The binder was modelled against a surface near the C-terminal end of thiol reductase thioredoxin from Bacteroidales. There a helix lies alongside a strand and its neighboring loop, presenting a mixture of charged and nonpolar side chains. All structures and binding outcomes described here were computed, and none was measured in an assay.

Target sequence: MESSIKFTPESWEHFVTQNDAVLLYLYNTGCDICNTLRPKVKALVEQKFPKIKLVIINATDNLEFAAQIRMLSVPGIILYMEGKEMFRANGLIALSDFELKIRRPYEMMFE

Starting binder sequence: DEEEKERIFKEIKELVEEFMKKHKLTERQREIIEEALEEMENYKSYKEDGNSLSYLKVWAKLLKRFLKRLSQ

The binder was a helical miniprotein of 72 residues, and at the outset the model could not place it on the target with confidence. Each mutant carried one substitution and was compared with the parent sequence, meaning the best design up to that point.

## Mutant 1: S45N

S45N was expected to leave binding as it was. The substitution exchanged one small polar side chain for a somewhat larger one in the binder's second helix. Neither version had a reliable placement, so there were no contacts to interpret, and the parent sequence stayed.

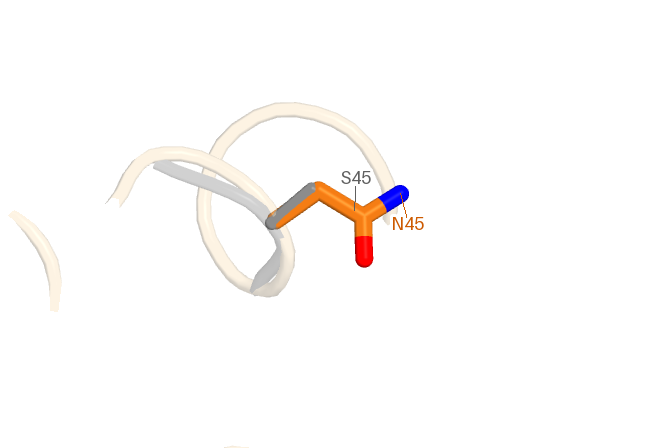
S45N, with the old binder laid onto the new pose and no target residue near enough to draw; close-ups show the old side chain in gray, the new in orange and target residues in blue. Dashes in these pictures mark polar contacts in a single prediction; a bond that most other predictions lack is treated as absent in the text.

## Mutant 2: L63I

For L63I, predicted binding was steady. Isoleucine kept the size and nonpolar character of leucine at this position in the third helix. The binding mode remained uncertain, and the substitution was not retained.

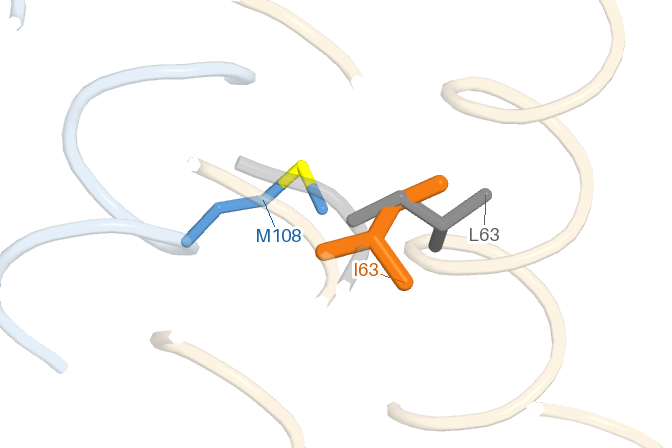
L63I beside the target's M108.

## Mutant 3: L62Y

For L62Y, the model expected binding to fall. Tyrosine brought a bulky ring and a hydroxyl into the third helix, but with neither mutant nor parent docked convincingly, no particular contact could be blamed. Leucine stayed.

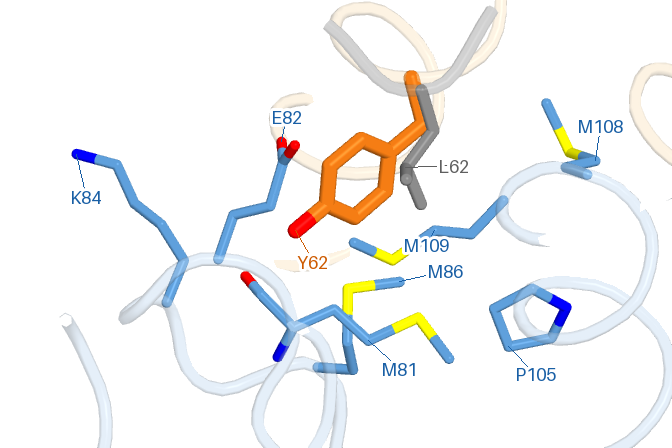
L62Y with target residues M81, E82, K84, M86, P105, M108 and M109.

## Mutant 4: R28K

The R28K mutant was predicted to bind more avidly than the parent sequence. The binder now took up a well-defined position, in which K28 of its second helix formed a salt bridge with E107 on the target's helix. Arginine is also positive, so charge alone could not explain the gain; lysine's length or smaller tip may have suited the site better. This mutant became the parent sequence.

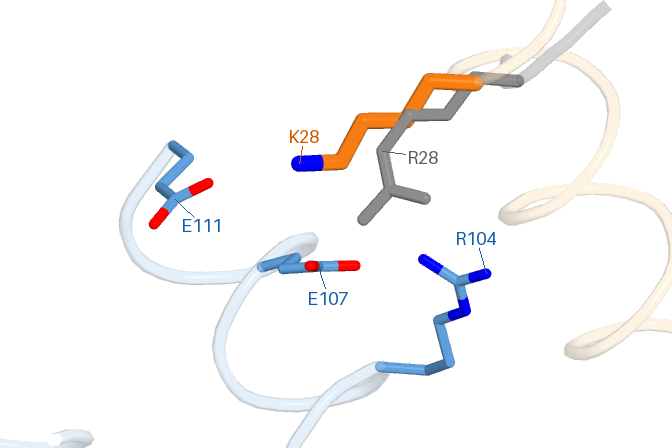
R28K with target residues R104, E107 and E111.

## Mutant 5: L62N

With L62N, the binder's predicted hold became much looser. In the parent, L62 nestled among the target's E82, M86, P105, M108 and M109, a largely nonpolar patch between strand and helix. With asparagine, the model could no longer settle on a binding mode. A short polar amide was probably a poor replacement for leucine there, and it was discarded.

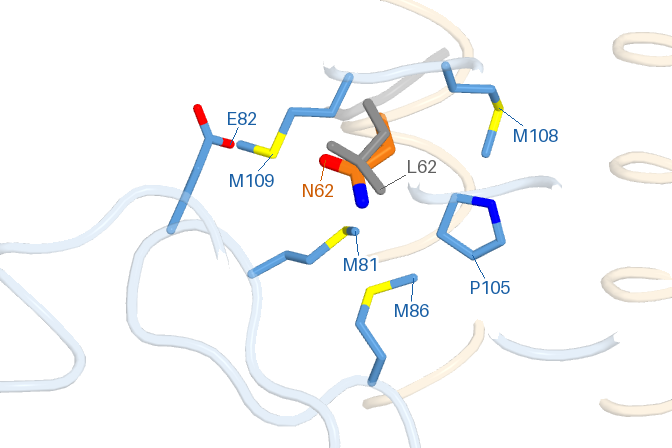
L62N among the target's M81, E82, M86, P105, M108 and M109.

## Mutant 6: I32P

The I32P mutant was modelled as a weaker binder and was dropped. I32, in the second helix, had rested against the target's R104, E107 and M108, whereas proline reached only R104. The K28 salt bridge to E107 also disappeared, as did the packing of binder E35 on R104 and binder L62 on M108. Proline lacks the backbone hydrogen that a helix needs, so distortion may have spread the damage.

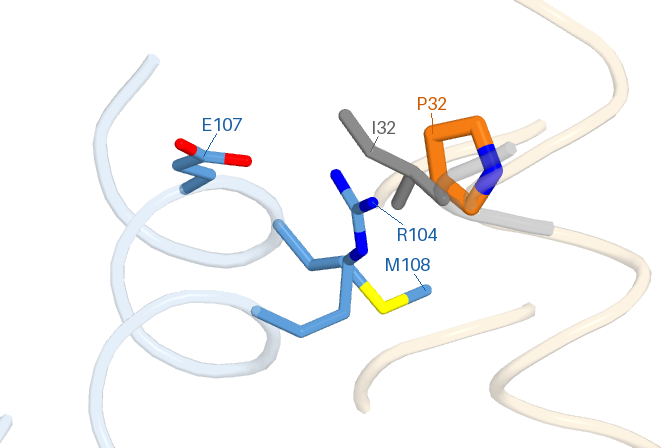
I32P with target residues R104, E107 and M108.

## Mutant 7: L63I

L63I, now made in the parent containing K28, was expected to weaken binding. Both side chains touched the target's M108, but other contacts shifted. The binder gained a salt bridge from E39 to R104, while losing those from E31 to R104 and K61 to E82, along with the contact between I32 and E107. Branching close to the backbone may have altered how the helices sat, an effect perhaps hidden earlier by the uncertain docking. L63 remained.

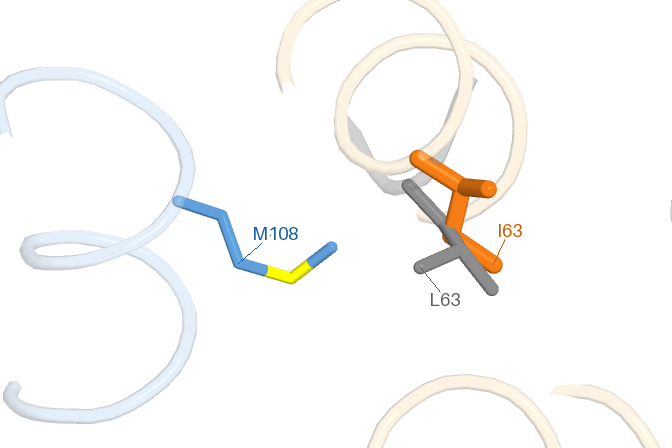
L63I next to M108 of the target.

## Mutant 8: R69H

For R69H, predicted binding was lower. R69, late in the third helix, had donated a hydrogen bond to the backbone of the target's M108. Histidine merely grazed E111, and the binder's L62 lost contact with M108. The shorter side chain probably could not reach the backbone near the end of the target's helix, so arginine was kept.

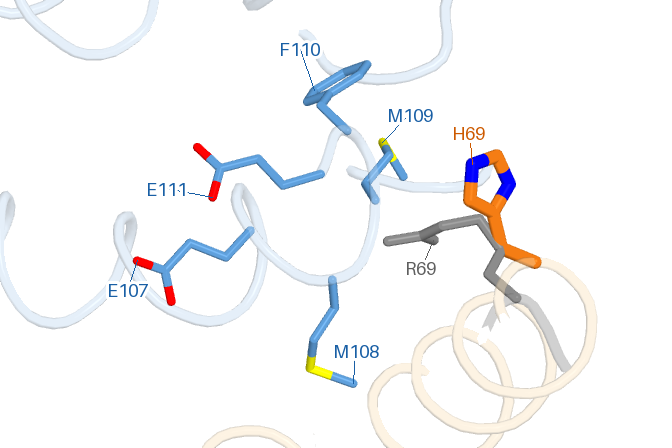
R69H with target residues E107 through E111.

## Mutant 9: L62K

For L62K, the model expected binding to fall sharply. Leucine's contacts around the target's M86, P105 and M108 gave way to an unreliable placement. The nearby acid E82 evidently did not compensate for putting a charge into that patch. Together with the tyrosine and asparagine results, this suggested that the site preferred a medium-sized, wholly nonpolar side chain. L62 was retained.

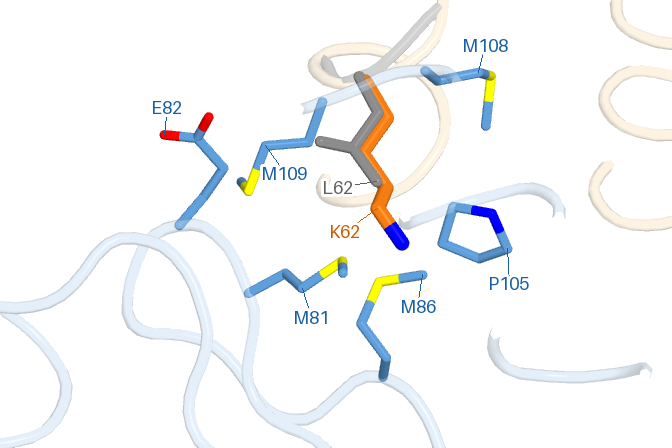
L62K laid onto the earlier design's pose, with target residues M81, E82, M86, P105, M108 and M109.

## Mutant 10: K28I

The K28I mutant was predicted to bind far less avidly than the parent sequence. Isoleucine could not form lysine's salt bridge with the target's E107, and the complex lost its defined arrangement. Of the three residues seen here, only lysine supported a clear binding mode, suggesting that both charge and shape mattered. It stayed in place.

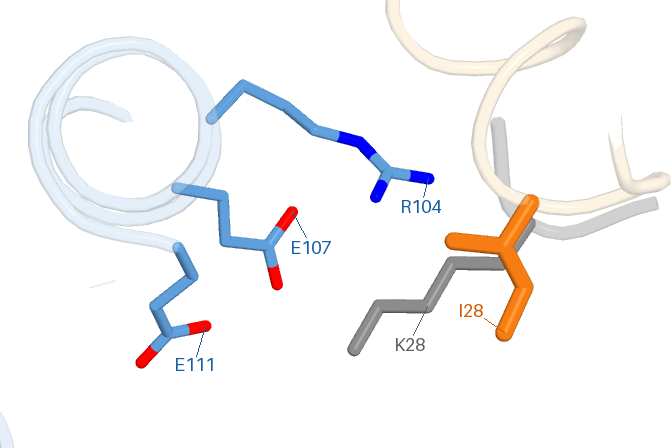
K28I near the target's R104, E107 and E111.

## Mutant 11: R65F

R65F loosened the binder's modelled hold on the target. From the third helix, R65 had formed a salt bridge with E82 in the target's loop. Phenylalanine offered that acid no partner, which may explain why the docking became uncertain. The parent sequence was unchanged.

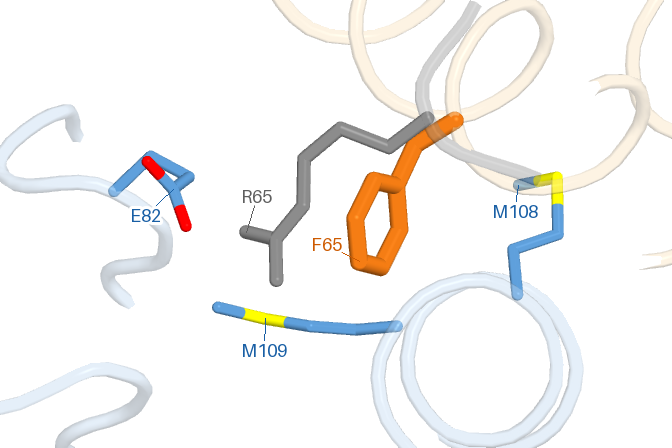
R65F with target residues E82, M108 and M109.

## Mutant 12: R69L

The R69L mutant was predicted to bind much worse and was set aside. Leucine's side chain could not replace the hydrogen bond to the backbone of the target's M108, and no dependable placement remained. With histidine also unfavorable, the position appeared to need a long hydrogen-bond donor.

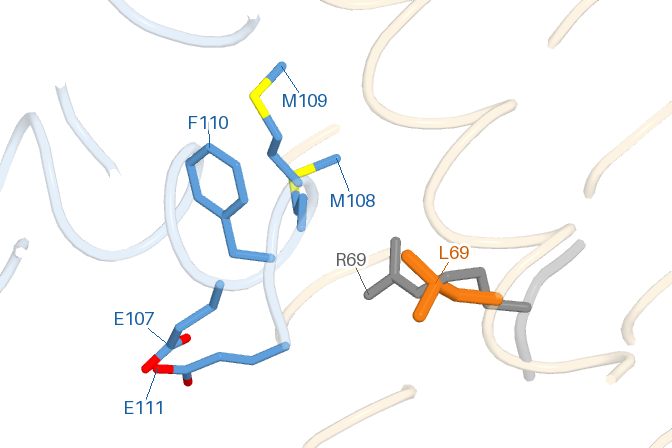
R69L beside target residues E107 through E111.

## Mutant 13: V58L

V58L was expected to leave binding about the same. Either residue, projecting from the third helix, lay against K84 and M86 on the target's strand. The binder's R65 picked up contact with M109 and its R69 with F110, while L62 lost M109. The site seemed to accommodate the extra carbon without net benefit, and valine was kept.

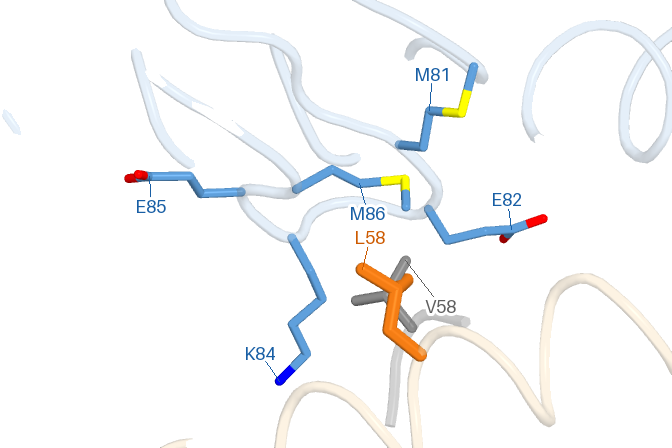
V58L with target residues M81, E82, K84, E85 and M86.

## Mutant 14: E35N

For E35N, predicted binding was much higher. E35, in the second helix, had packed against the target's R104 and formed a salt bridge with it. Asparagine preserved the packing and made a hydrogen bond instead. Meanwhile, the binder's E38 gained a salt bridge to R104, and E39 both leaned on R104 and paired with K101. The salt bridge from E31 to R104 and the contact of L62 with P105 were lost.

Removing one acid from a crowded acidic stretch may have let R104 settle among better-placed partners. Giving up a salt bridge thus need not be costly when the surrounding network can rearrange. This mutant became the parent sequence.

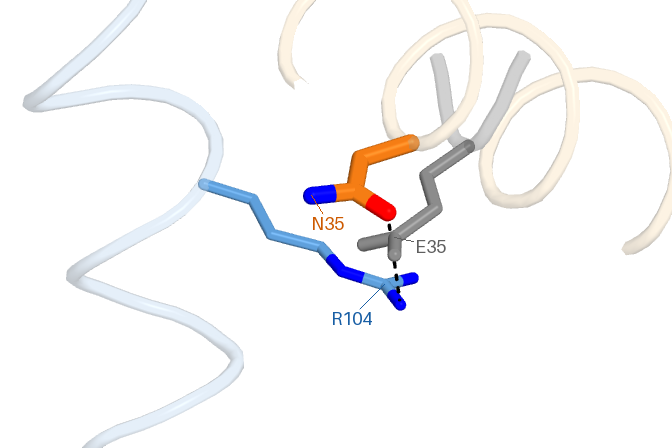
E35N beside the target's R104.

## Mutant 15: L63M

For L63M, the model expected binding to rise. Methionine touched the target's M108 just as leucine had, so the contacts alone did not explain the gain. Its flexible, unbranched chain may have fitted more comfortably, a reading consistent with isoleucine's failure to help here. L63M joined R28K and E35N in the parent sequence.

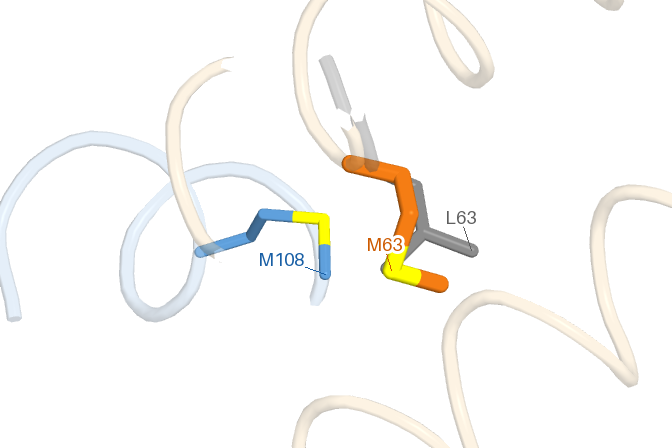
L63M against the target's M108.

## Mutant 16: Y43F

The Y43F mutant was predicted to bind less avidly than the parent sequence. Y43, in the second helix, had made a hydrogen bond to the target's K101. Without the hydroxyl, the ring made no persistent contact with the target, and the binder's E39 also lost its salt bridge to K101. The hydroxyl may have helped position that lysine for both interactions. Tyrosine stayed.

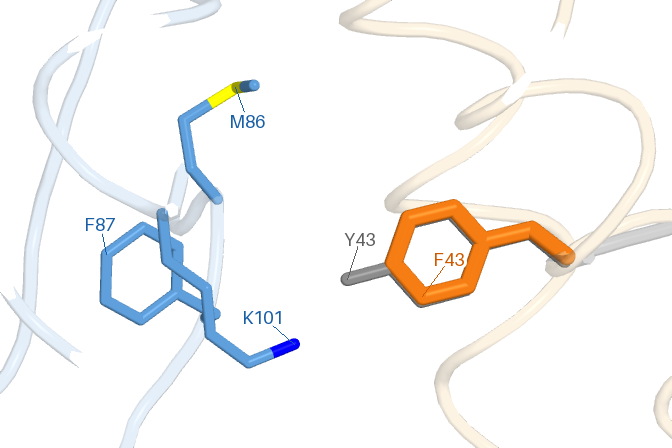
Y43F with target residues M86, F87 and K101.

## Mutant 17: F66Y

With F66Y, the predicted hold was neither tighter nor looser. Both rings lay against the target's M108 from the third helix, and the added hydroxyl found no new partner. The shared aromatic ring presumably supplied what the site needed, and F66 was retained.

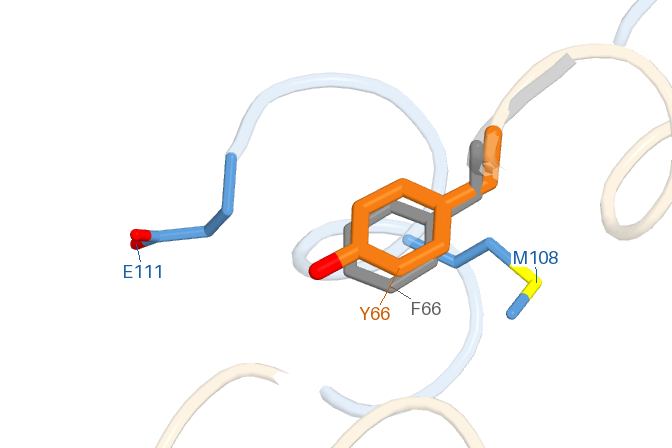
F66Y with target residues M108 and E111.

## Mutant 18: N35P

The N35P mutant was modelled as a far weaker binder and was discarded. Proline still touched the target's R104 but lost the hydrogen bond. The salt bridges from binder K28 to E107 and binder E38 to R104 vanished too, as did the contact of I32 with E111. Simply removing the charge at position 35 was therefore not enough; an intact helix and a polar partner for R104 probably mattered as well.

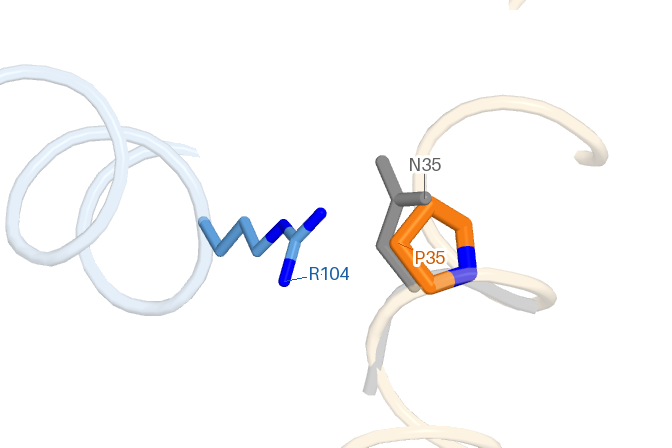
N35P next to the target's R104.

## What the target wanted from a binder

The best design was R28K/E35N/L63M. It had a confidently modelled interface and was predicted to bind far better than the starting sequence.

Final binder sequence: DEEEKERIFKEIKELVEEFMKKHKLTEKQREIIENALEEMENYKSYKEDGNSLSYLKVWAKLMKRFLKRLSQ

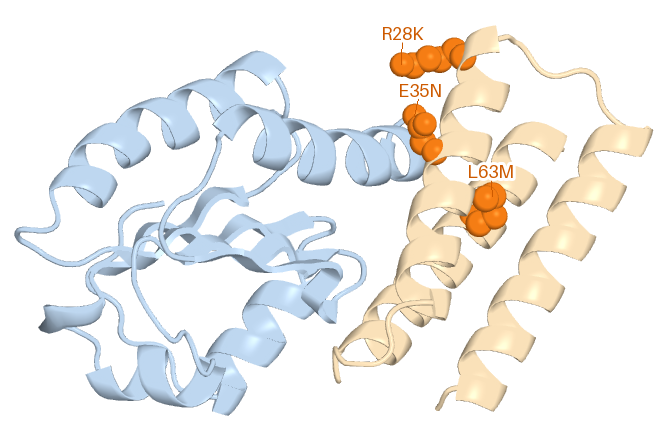
The final complex, with the target in pale blue, the binder in pale orange and side chains that differ from the start as orange spheres.

The predictions favored a nonpolar center built around the target's M86, P105 and M108. On the binder, this meant leucine at 62, methionine at 63, isoleucine at 32 and an aromatic ring at 66, with either valine or leucine tolerated at 58. The binder's A36 also touched M108, W59 lay across M86, R104, P105 and M108, and Y55 contacted the strand and hydrogen-bonded to E85, although none of these was varied.

Around that center, the predictions favored specific polar partners. On the binder's second helix, K28 paired with E107, neutral N35 joined E38 and E39 around R104, and E39 and the Y43 hydroxyl held K101. On its third helix, K61 and R65 paired with E82, while R69 reached the backbone of M108, M109 and E111.

The predictions disfavored proline at binder positions 32 and 35, polar, charged or bulky replacements for L62, and isoleucine at 63. They also argued against shortening R69 or placing nonpolar side chains at 28, 43, 65 or 69, where the target offered a charge or a hydrogen-bond partner.